The target was a (2Fe-2S) ferredoxin from Gammaproteobacteria, a small iron–sulfur protein. The site, addressed here with a nanobody (VHH), was a largely acidic helical surface bordered by loops and a few nonpolar side chains.

Target sequence: MPKPVRHVLVCSQNRPLNHPRGACAHHGAAAVAQKFSEVFQARNLWATYLLTQTACIGPCNLGPNIIVYPEGVMYNSVKPEDVEEIIDSHLIGGTPVERLLAPASVW

Starting nanobody sequence: QVQLVESGGGLVQAGGSLRLSCAASGRTISDYTMAWFRQAPGKEREFVAAVNRYGHPLYADSVKGRFTISRDNAKNTVFLQMNSLKPEDTAVYYCAAAKDPDRYDREDSYDYWGQGTQVTVSS

Backbone model:
């Protein structure tokens, strides 16, 4: 299979409530992951891009967290309504969505 | 359903500037990705620039830094500001539109096309 143009990793880690590391699942990661999947299916994006759900990718307290390769950029606190902008501007258009970027202290 | 009409083409000296306009009608373009392609005689149509519904542009390497795509959704119009023009920029320029394309730089991603406007850059 050809290498995807871009690969988005969506953290869906769950942990017990009040766990010191938190969990993306406590901040709506399932809804974000579902929105990514729905858009990928509706727009036939699987041929060109790759979507993967992951365990912890670091700052679950700031979740839902997203990393996009090859740029290696992380987004924090992503909401379902942000998903299409990430897809259009970053995955397809190649430019990260600045307002969602993790702070330099985190990534 | 979407009609696109380009204007602003013409003859210009190398190093000069032109601004192309693409007026859309039939539907608002606010949810569309808008693009410019060009075709020189005897060559295939090639991607120039696109701008998505969020205002984010993508440029072909050959025009990056010289051309600027923009959109005015209130006027239902897309522009291509072309600076530092070269003879190799000579072509018919086409405006194109698509809703939710999976690739911005592919001709086959676009559903609606204008008739084109000629740009000629003399040395």
């Amino acid at each position: 299979m050809p290498k995807p143009v871009r690969h988005v990793l969506v953290c869906s880690q769950n942990r017990p409530l009040n766990h010191p590391r938190g969990a993306c699942a406590h901040h709506g990661a399932a809804a974000v992951a579902q929105k990514f999947s729905e858009v990928f299916q509706a727009r036939n994006l699987w041929a060109t891009y790759l979507l993967t759900q992951t365990a912890c990718i670091g700052p679950c307290n700031l979740g839902p967290n997203i990393i996009v390769y090859p740029e290696g950029v992380m987004y924090n606190s992503v909401k379902p309504e942000d998903v299409e902008e990430i897809i259009d501007s970053h995955l397809i258009g190649g430019t990260p969505v600045e307002r969602l970027l993790a702070p330099a202290s985190v990534w | 359903q979407v009609q696109l009409v380009e204007s602003g083409g013409g003859l210009v000296q190398a190093g000069g500037s032109l601004r192309l306009s693409c007026a859309a009608s039939g539907r608002t373009i606010s949810d569309y990705t808008m693009a410019w392609f060009r075709q020189a005689p005897g060559k295939e149509r090639e991607f120039v620039a696109a701008v998505n519904r969020y205002g984010h542009p993508l440029y072909a390497d050959s025009v990056k830094g010289r051309f600027t795509i923009s959109r005015d959704n209130a006027k239902n119009t897309v522009f291509l500001q072309m600076n530092s023009l070269k003879p190799e920029d000579t072509a018919v320029y086409y405006c194109a539109a698509a809703k939710d394309p999976d690739r911005y730089d592919r001709e086959d991603s676009y559903d609606y096309w204008g008739q084109g406007t000629q740009v000629t850059v003399s040395s």

Residues were numbered sequentially along each chain, not by an antibody scheme. The site comprised the target's Arg43, Glu84, Glu85, Asp88, Ser89, Ile92 and Gly93 in helices, and Asn44, Leu45, Thr48, Tyr49 and Thr95 in loops. Every structure and every verdict on binding came from computation, not measurement. Each variant was made from the working design, the highest-ranked sequence up to that point.

The CDR2 substitution Asn52→Ser scored far below the starting design and was discarded. Asn52 had formed a hydrogen bond with the target's Ser89, whereas the variant could not be placed on the target with confidence. Serine can also form hydrogen bonds, but it may have been too short to reach the same partner.

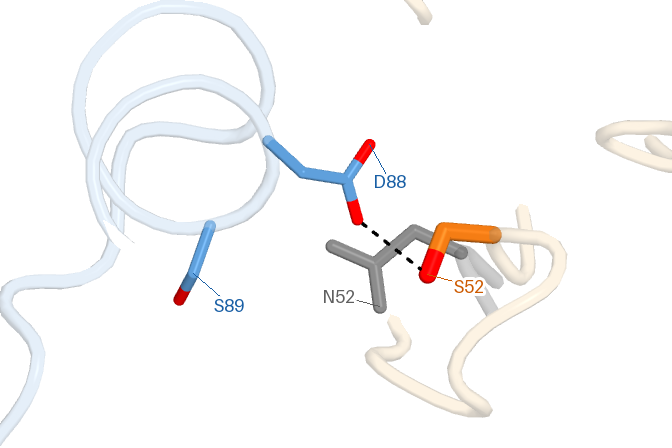
Asn52→Ser beside target Asp88 and Ser89, with the old side chain in gray, the new one in orange and target residues in blue. These views use one predicted model apiece and draw its polar contacts as dashes; some don't hold up in repeat predictions, and the text doesn't count them.

Leu58→Ser/Asp100→Lys ranked higher than the starting sequence and became the working design. In CDR2, Leu58 had only grazed the target's Gly93, while Ser58 formed a hydrogen bond to its backbone. In CDR3, Asp100 had rested against target Arg43 but lay close to the like charge of Asp88. Lys100 kept the Arg43 contact and formed a salt bridge with target Glu84, exchanging a likely repulsion for an attraction. Both changes were chemically plausible gains, and their contributions could not be separated.

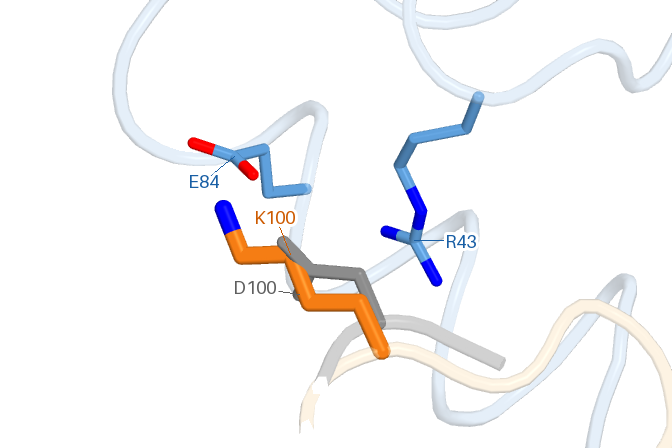
Asp100→Lys with target Arg43 and Glu84.

With Arg103→Leu in CDR3, predicted binding was weaker, and the working design was retained. Arg103 had lain against the target's Thr48, whereas leucine made only glancing contact with Thr48, Tyr49 and Ile92. In this sequence background, the shorter side chain apparently failed to settle against the target loop.

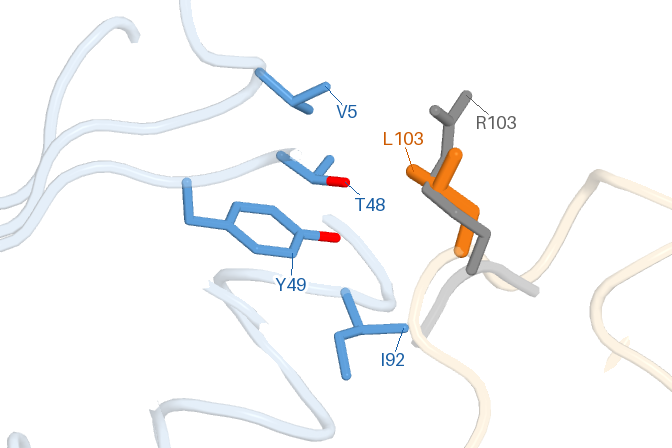
Arg103→Leu among target Val5, Thr48, Tyr49 and Ile92.

Tyr54→Leu/Tyr104→Asn ranked far worse and was set aside. Tyr54 in CDR2 had lain across the target's Glu84, Glu85 and Asp88. Tyr104 in CDR3 had covered target Ile92 and Gly93 while hydrogen bonding to the backbone of Asp88. No reliable complex was predicted without the two rings, which suggested that at least one supplied important contact surface.

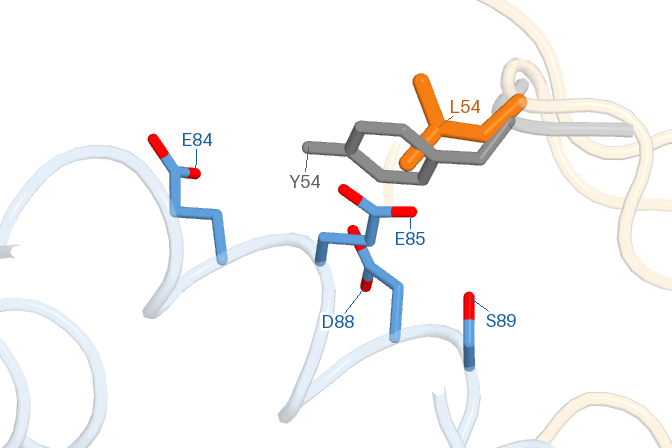
Tyr54→Leu, overlaid on the working design's pose, with target Glu84, Glu85, Asp88 and Ser89.

Tyr54→Phe scored about level with the working design and was not adopted. Phenylalanine lay against the same target residues as tyrosine: Glu84, Glu85 and Asp88. The hydroxyl therefore appeared dispensable despite the polar surroundings. Acidic side chains have methylene groups beneath their charged tips, and a flat ring can rest on these.

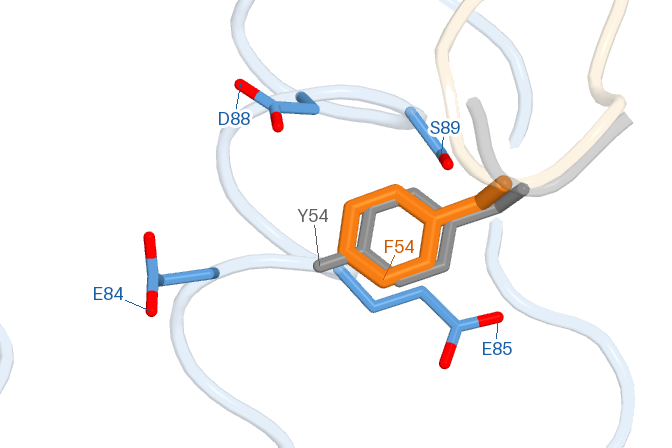
Tyr54→Phe with target Glu84, Glu85, Asp88 and Ser89.

The CDR3 pair Pro101→Phe/Tyr104→Phe came out far behind in the prediction and was dropped. The backbone of Pro101 had formed a hydrogen bond with the target's Arg43, and Tyr104 had bonded to the backbone of target Asp88. The variant had no dependable binding geometry. It lacked both the proline's restraint on the loop and the tyrosine's hydroxyl, so neither could be blamed individually.

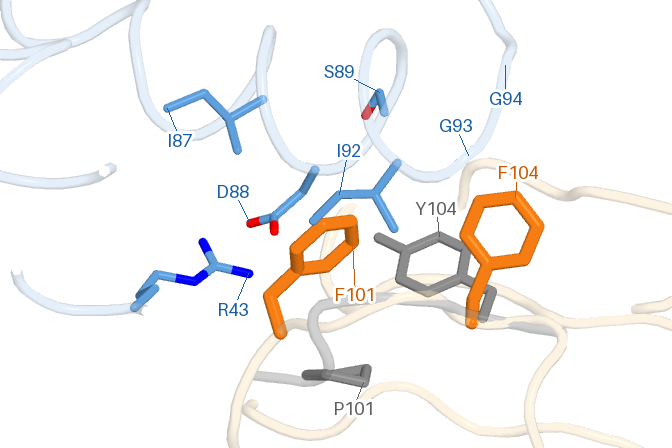
Pro101→Phe/Tyr104→Phe, overlaid on the working design's pose, near target Arg43, Asp88, Ile92 and Gly93.

Pro57→His in CDR2 ranked far lower, and proline was kept. Pro57 had made a backbone hydrogen bond to the target's Thr95, but the variant's position on the target was uncertain. Histidine offers the same backbone carbonyl, so that bond alone did not explain the result. Proline's rigidity may have held the loop in a suitable shape.

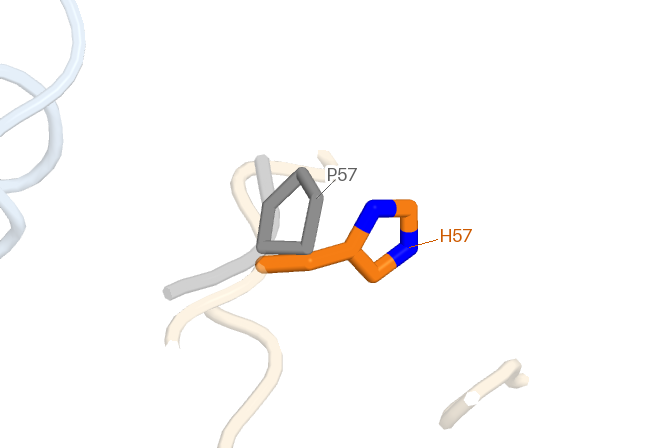
Pro57→His, with no target residue close enough to be drawn.

For Tyr54→Pro, predicted binding was far weaker, and the variant was rejected. No trustworthy pose remained to replace the one in which Tyr54 spanned target Glu84, Glu85 and Asp88. Proline lacks the broad aromatic face shared by tyrosine and phenylalanine, and it may also have distorted the CDR2 backbone.

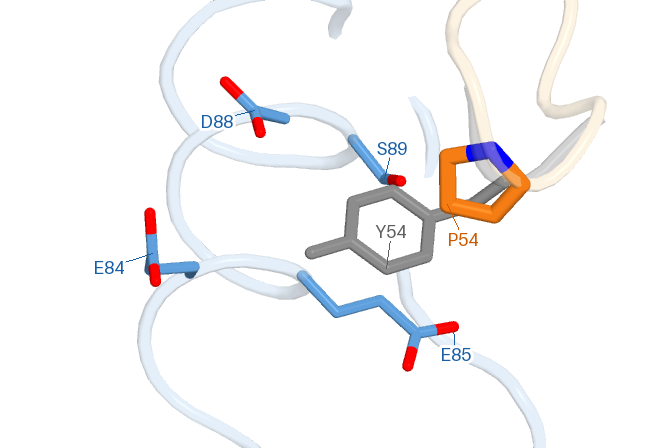
Tyr54→Pro, overlaid on the working design's pose, beside target Glu84, Glu85, Asp88 and Ser89.

Pro101→Trp scored far below the working design, which stayed unchanged. Pro101 had engaged target Arg43 through its backbone, while the tryptophan variant yielded no confident complex. This single substitution showed that position 101 was sensitive in its own right. Together with the earlier phenylalanine variant, it suggested that the loop needed proline's shape or had little room for a large ring.

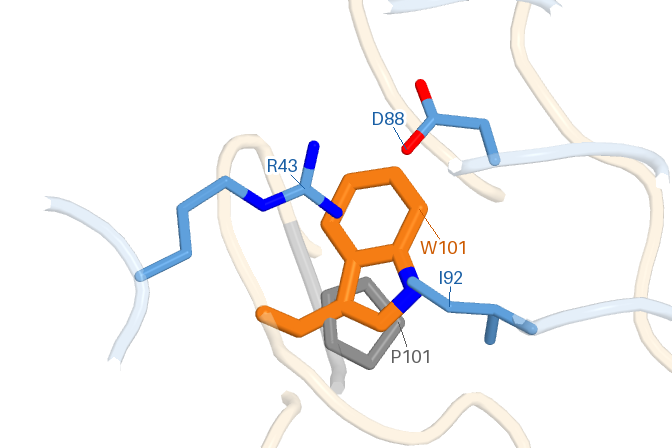
Pro101→Trp with target Arg43, Asp88 and Ile92.

Tyr104→Arg ranked worse and was not carried forward. Arginine formed a hydrogen bond to the backbone of target Gly93, but gave up tyrosine's packing against Ile92 and Gly93 and its bond to the Asp88 backbone. The binder's Ser58 also lost its own bond to Gly93. A flexible, charged side chain seemed a poorer match for this nonpolar patch than a ring.

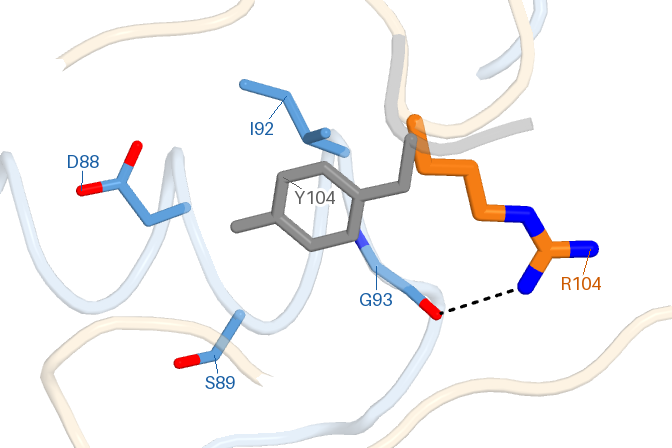
Tyr104→Arg beside target Asp88, Ser89, Ile92 and Gly93.

Arg103→Tyr/Tyr104→Lys fell far behind in the prediction and was discarded. The original residues had contacted target Thr48 and the patch around Ile92, respectively, and the variant could not be positioned reliably. The result was consistent with a poor fit for a positive side chain at 104, although the new ring at 103 may also have contributed.

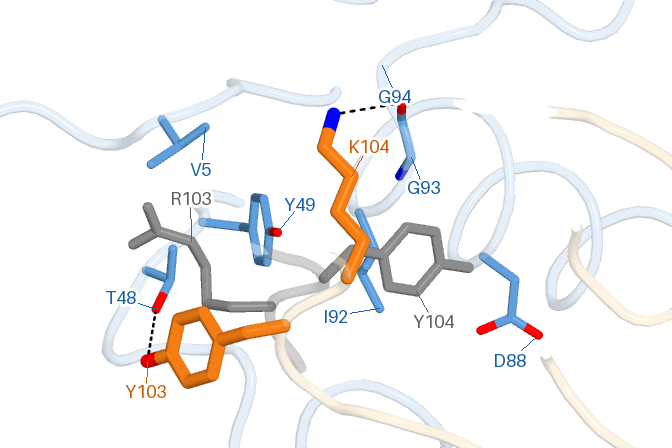
Arg103→Tyr/Tyr104→Lys near target Thr48, Tyr49, Asp88, Ile92 and Gly93.

His56→Ser/Asp102→Ile/Arg103→Leu scored above the working design and replaced it. Asp102 had made only a backbone hydrogen bond to the target's Tyr49. Ile102 preserved that bond and added packing against Leu45, Thr48 and Tyr49, a surface suited to a branched nonpolar side chain. In CDR2, His56 had touched target Glu85 and Ser89 and hydrogen bonded to the latter, while Ser56 kept only the packing against Ser89. Leu103 rested on target Thr48, as arginine had.

Elsewhere, the binder's Lys100 gained a backbone hydrogen bond to target Arg43, and Tyr104 lost its bond to the backbone of target Asp88. The added nonpolar contact offered a plausible explanation, but no variant isolated it. Arg103→Leu had ranked lower alone, so its cost was presumably either outweighed or relieved by the accompanying substitutions.

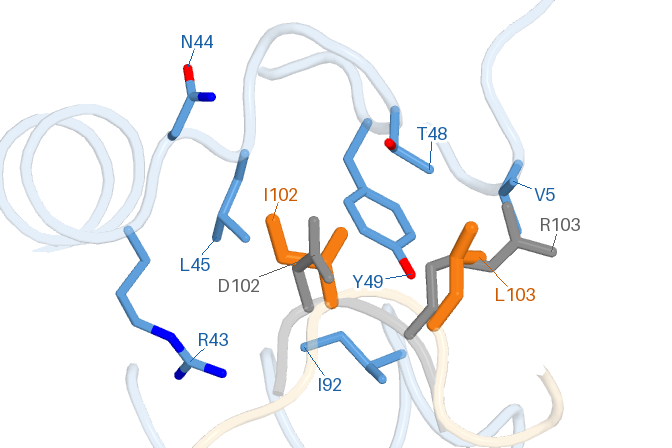
Asp102→Ile/Arg103→Leu with target residues including Leu45, Thr48, Tyr49 and Ile92.

Tyr54→Arg made predicted binding far weaker, so tyrosine remained. A positive charge might have seemed a natural partner for target Glu84, Glu85 and Asp88, on which the ring had lain, yet no credible complex emerged. Of the replacements tried at this position only phenylalanine was tolerated, which pointed to aromatic shape as more important than charge.

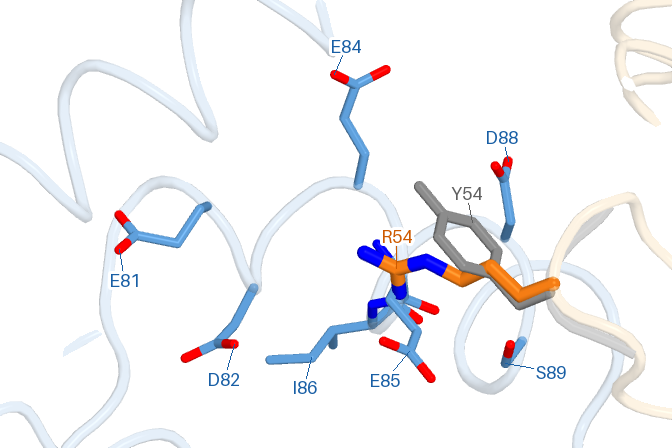
Tyr54→Arg, overlaid on the working design's pose, with target residues including Glu84, Glu85 and Asp88.

Ser56→Gly ranked far lower and was dropped. Ser56 had sat against the target's Ser89, and with glycine the placement of the nanobody became uncertain. The loss was large for so modest a contact. Because both histidine and serine had been accommodated, the extra backbone freedom of glycine may have unsettled CDR2.

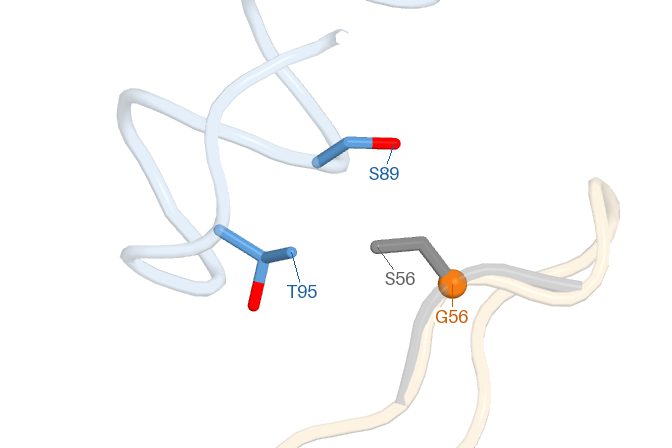
Ser56→Gly, overlaid on the working design's pose, near target Ser89 and Thr95.

Leu103→Glu ranked about the same as the working design, and leucine was kept. Glutamate gave up the contact with target Thr48 and only brushed Ile92, and the binder's Ile102 also came away from Thr48. Meanwhile, hydrogen bonds appeared between the Pro101 backbone and target Arg43, and between Tyr104 and the backbone of target Asp88. These gains and losses along CDR3 may have roughly cancelled.

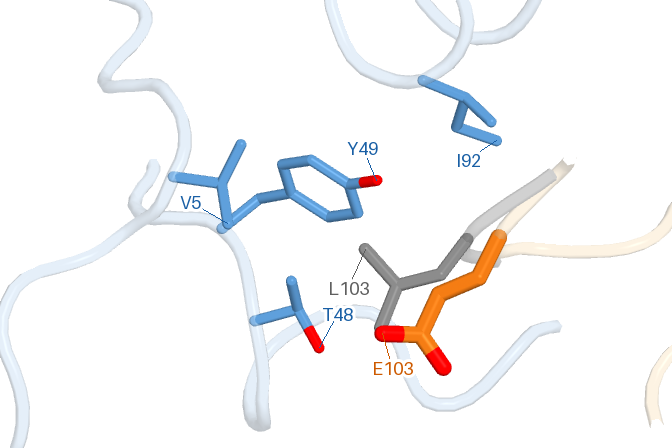
Leu103→Glu among target Val5, Thr48, Tyr49 and Ile92.

Arg53→His/Tyr104→Phe came out behind in the prediction and was not retained. Arg53 in CDR2 had formed salt bridges with target Glu84 and Asp88, despite lying near the like charge of Arg43, whereas histidine scarcely reached Asp88. Phe104 preserved the ring's packing against target Ile92 and Gly93, but the binder's Ile102 and Leu103 both lost their packing against target Thr48. Loss of the salt bridges was a likely cause, though neither substitution was tested alone.

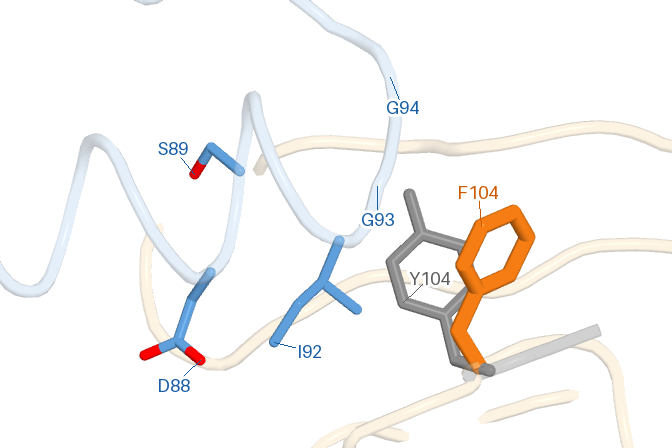
Tyr104→Phe beside target Asp88, Ser89, Ile92, Gly93 and Gly94.

With Asp105→Gly in CDR3, predicted binding was stronger, and the substitution was adopted. Neither residue made a steady contact with the target, so the effect appeared indirect. The Pro101 backbone gained a hydrogen bond to target Arg43, and Tyr104 regained its bond to the backbone of target Asp88, while Ile102 lost its packing against target Thr48. Glycine may have let the loop settle differently, or removing a negative charge may have eased the approach to an acidic surface.

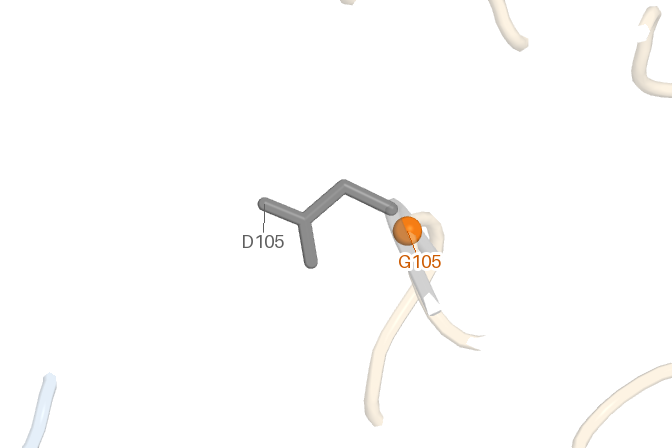
Asp105→Gly, with no target residue near enough to be shown.

This variant was the best design overall and carried His56→Ser/Leu58→Ser/Asp100→Lys/Asp102→Ile/Arg103→Leu/Asp105→Gly. It ranked far better than the starting nanobody, although its interface was predicted with only moderate confidence.

Final nanobody sequence: QVQLVESGGGLVQAGGSLRLSCAASGRTISDYTMAWFRQAPGKEREFVAAVNRYGSPSYADSVKGRFTISRDNAKNTVFLQMNSLKPEDTAVYYCAAAKKPILYGREDSYDYWGQGTQVTVSS

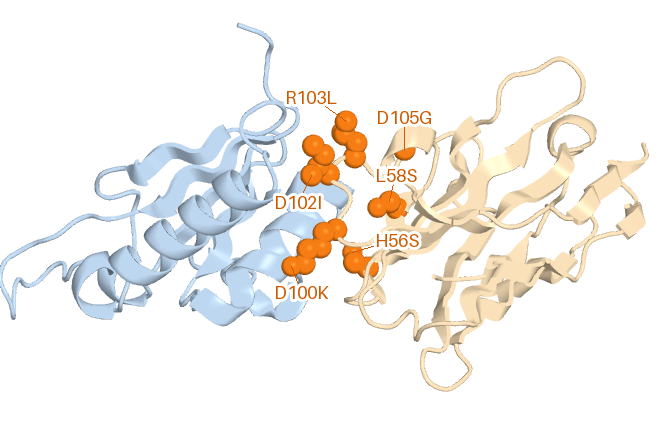
The whole final complex, with the target in pale blue, the nanobody in pale orange and the side chains that differ from the start as orange spheres.

Overall, the predictions favored a binder that met the target's acidic helix with both positive charge and an aromatic ring, each in its own place. Arg53 and Lys100 of the binder supplied the salt bridges, while position 54 called for tyrosine or phenylalanine to lie across target Glu84, Glu85 and Asp88. Tyrosine was favored at 104, where it covered target Ile92 and Gly93. Around these anchors, the preferred design placed Asn52 and Ser56 against target Ser89, and Ser58 within hydrogen-bonding reach of the Gly93 backbone. It also set a nonpolar Ile102 against target Leu45, although the substitutions at 56, 58, 100 and 102 were supported only in combination.

Loop shape appeared to matter as well, since the predictions favored keeping the binder's Pro57 and Pro101 and placing glycine at 105. Position 103 was more permissive, with a preference that seemed to depend on its neighbors. The predictions argued against shortening Asn52 to serine, putting a non-aromatic residue at 54 or 104, introducing glycine at 56, or replacing either proline with an aromatic side chain. Above all, they did not favor trading a well-seated ring for a positive charge simply because the target was acidic.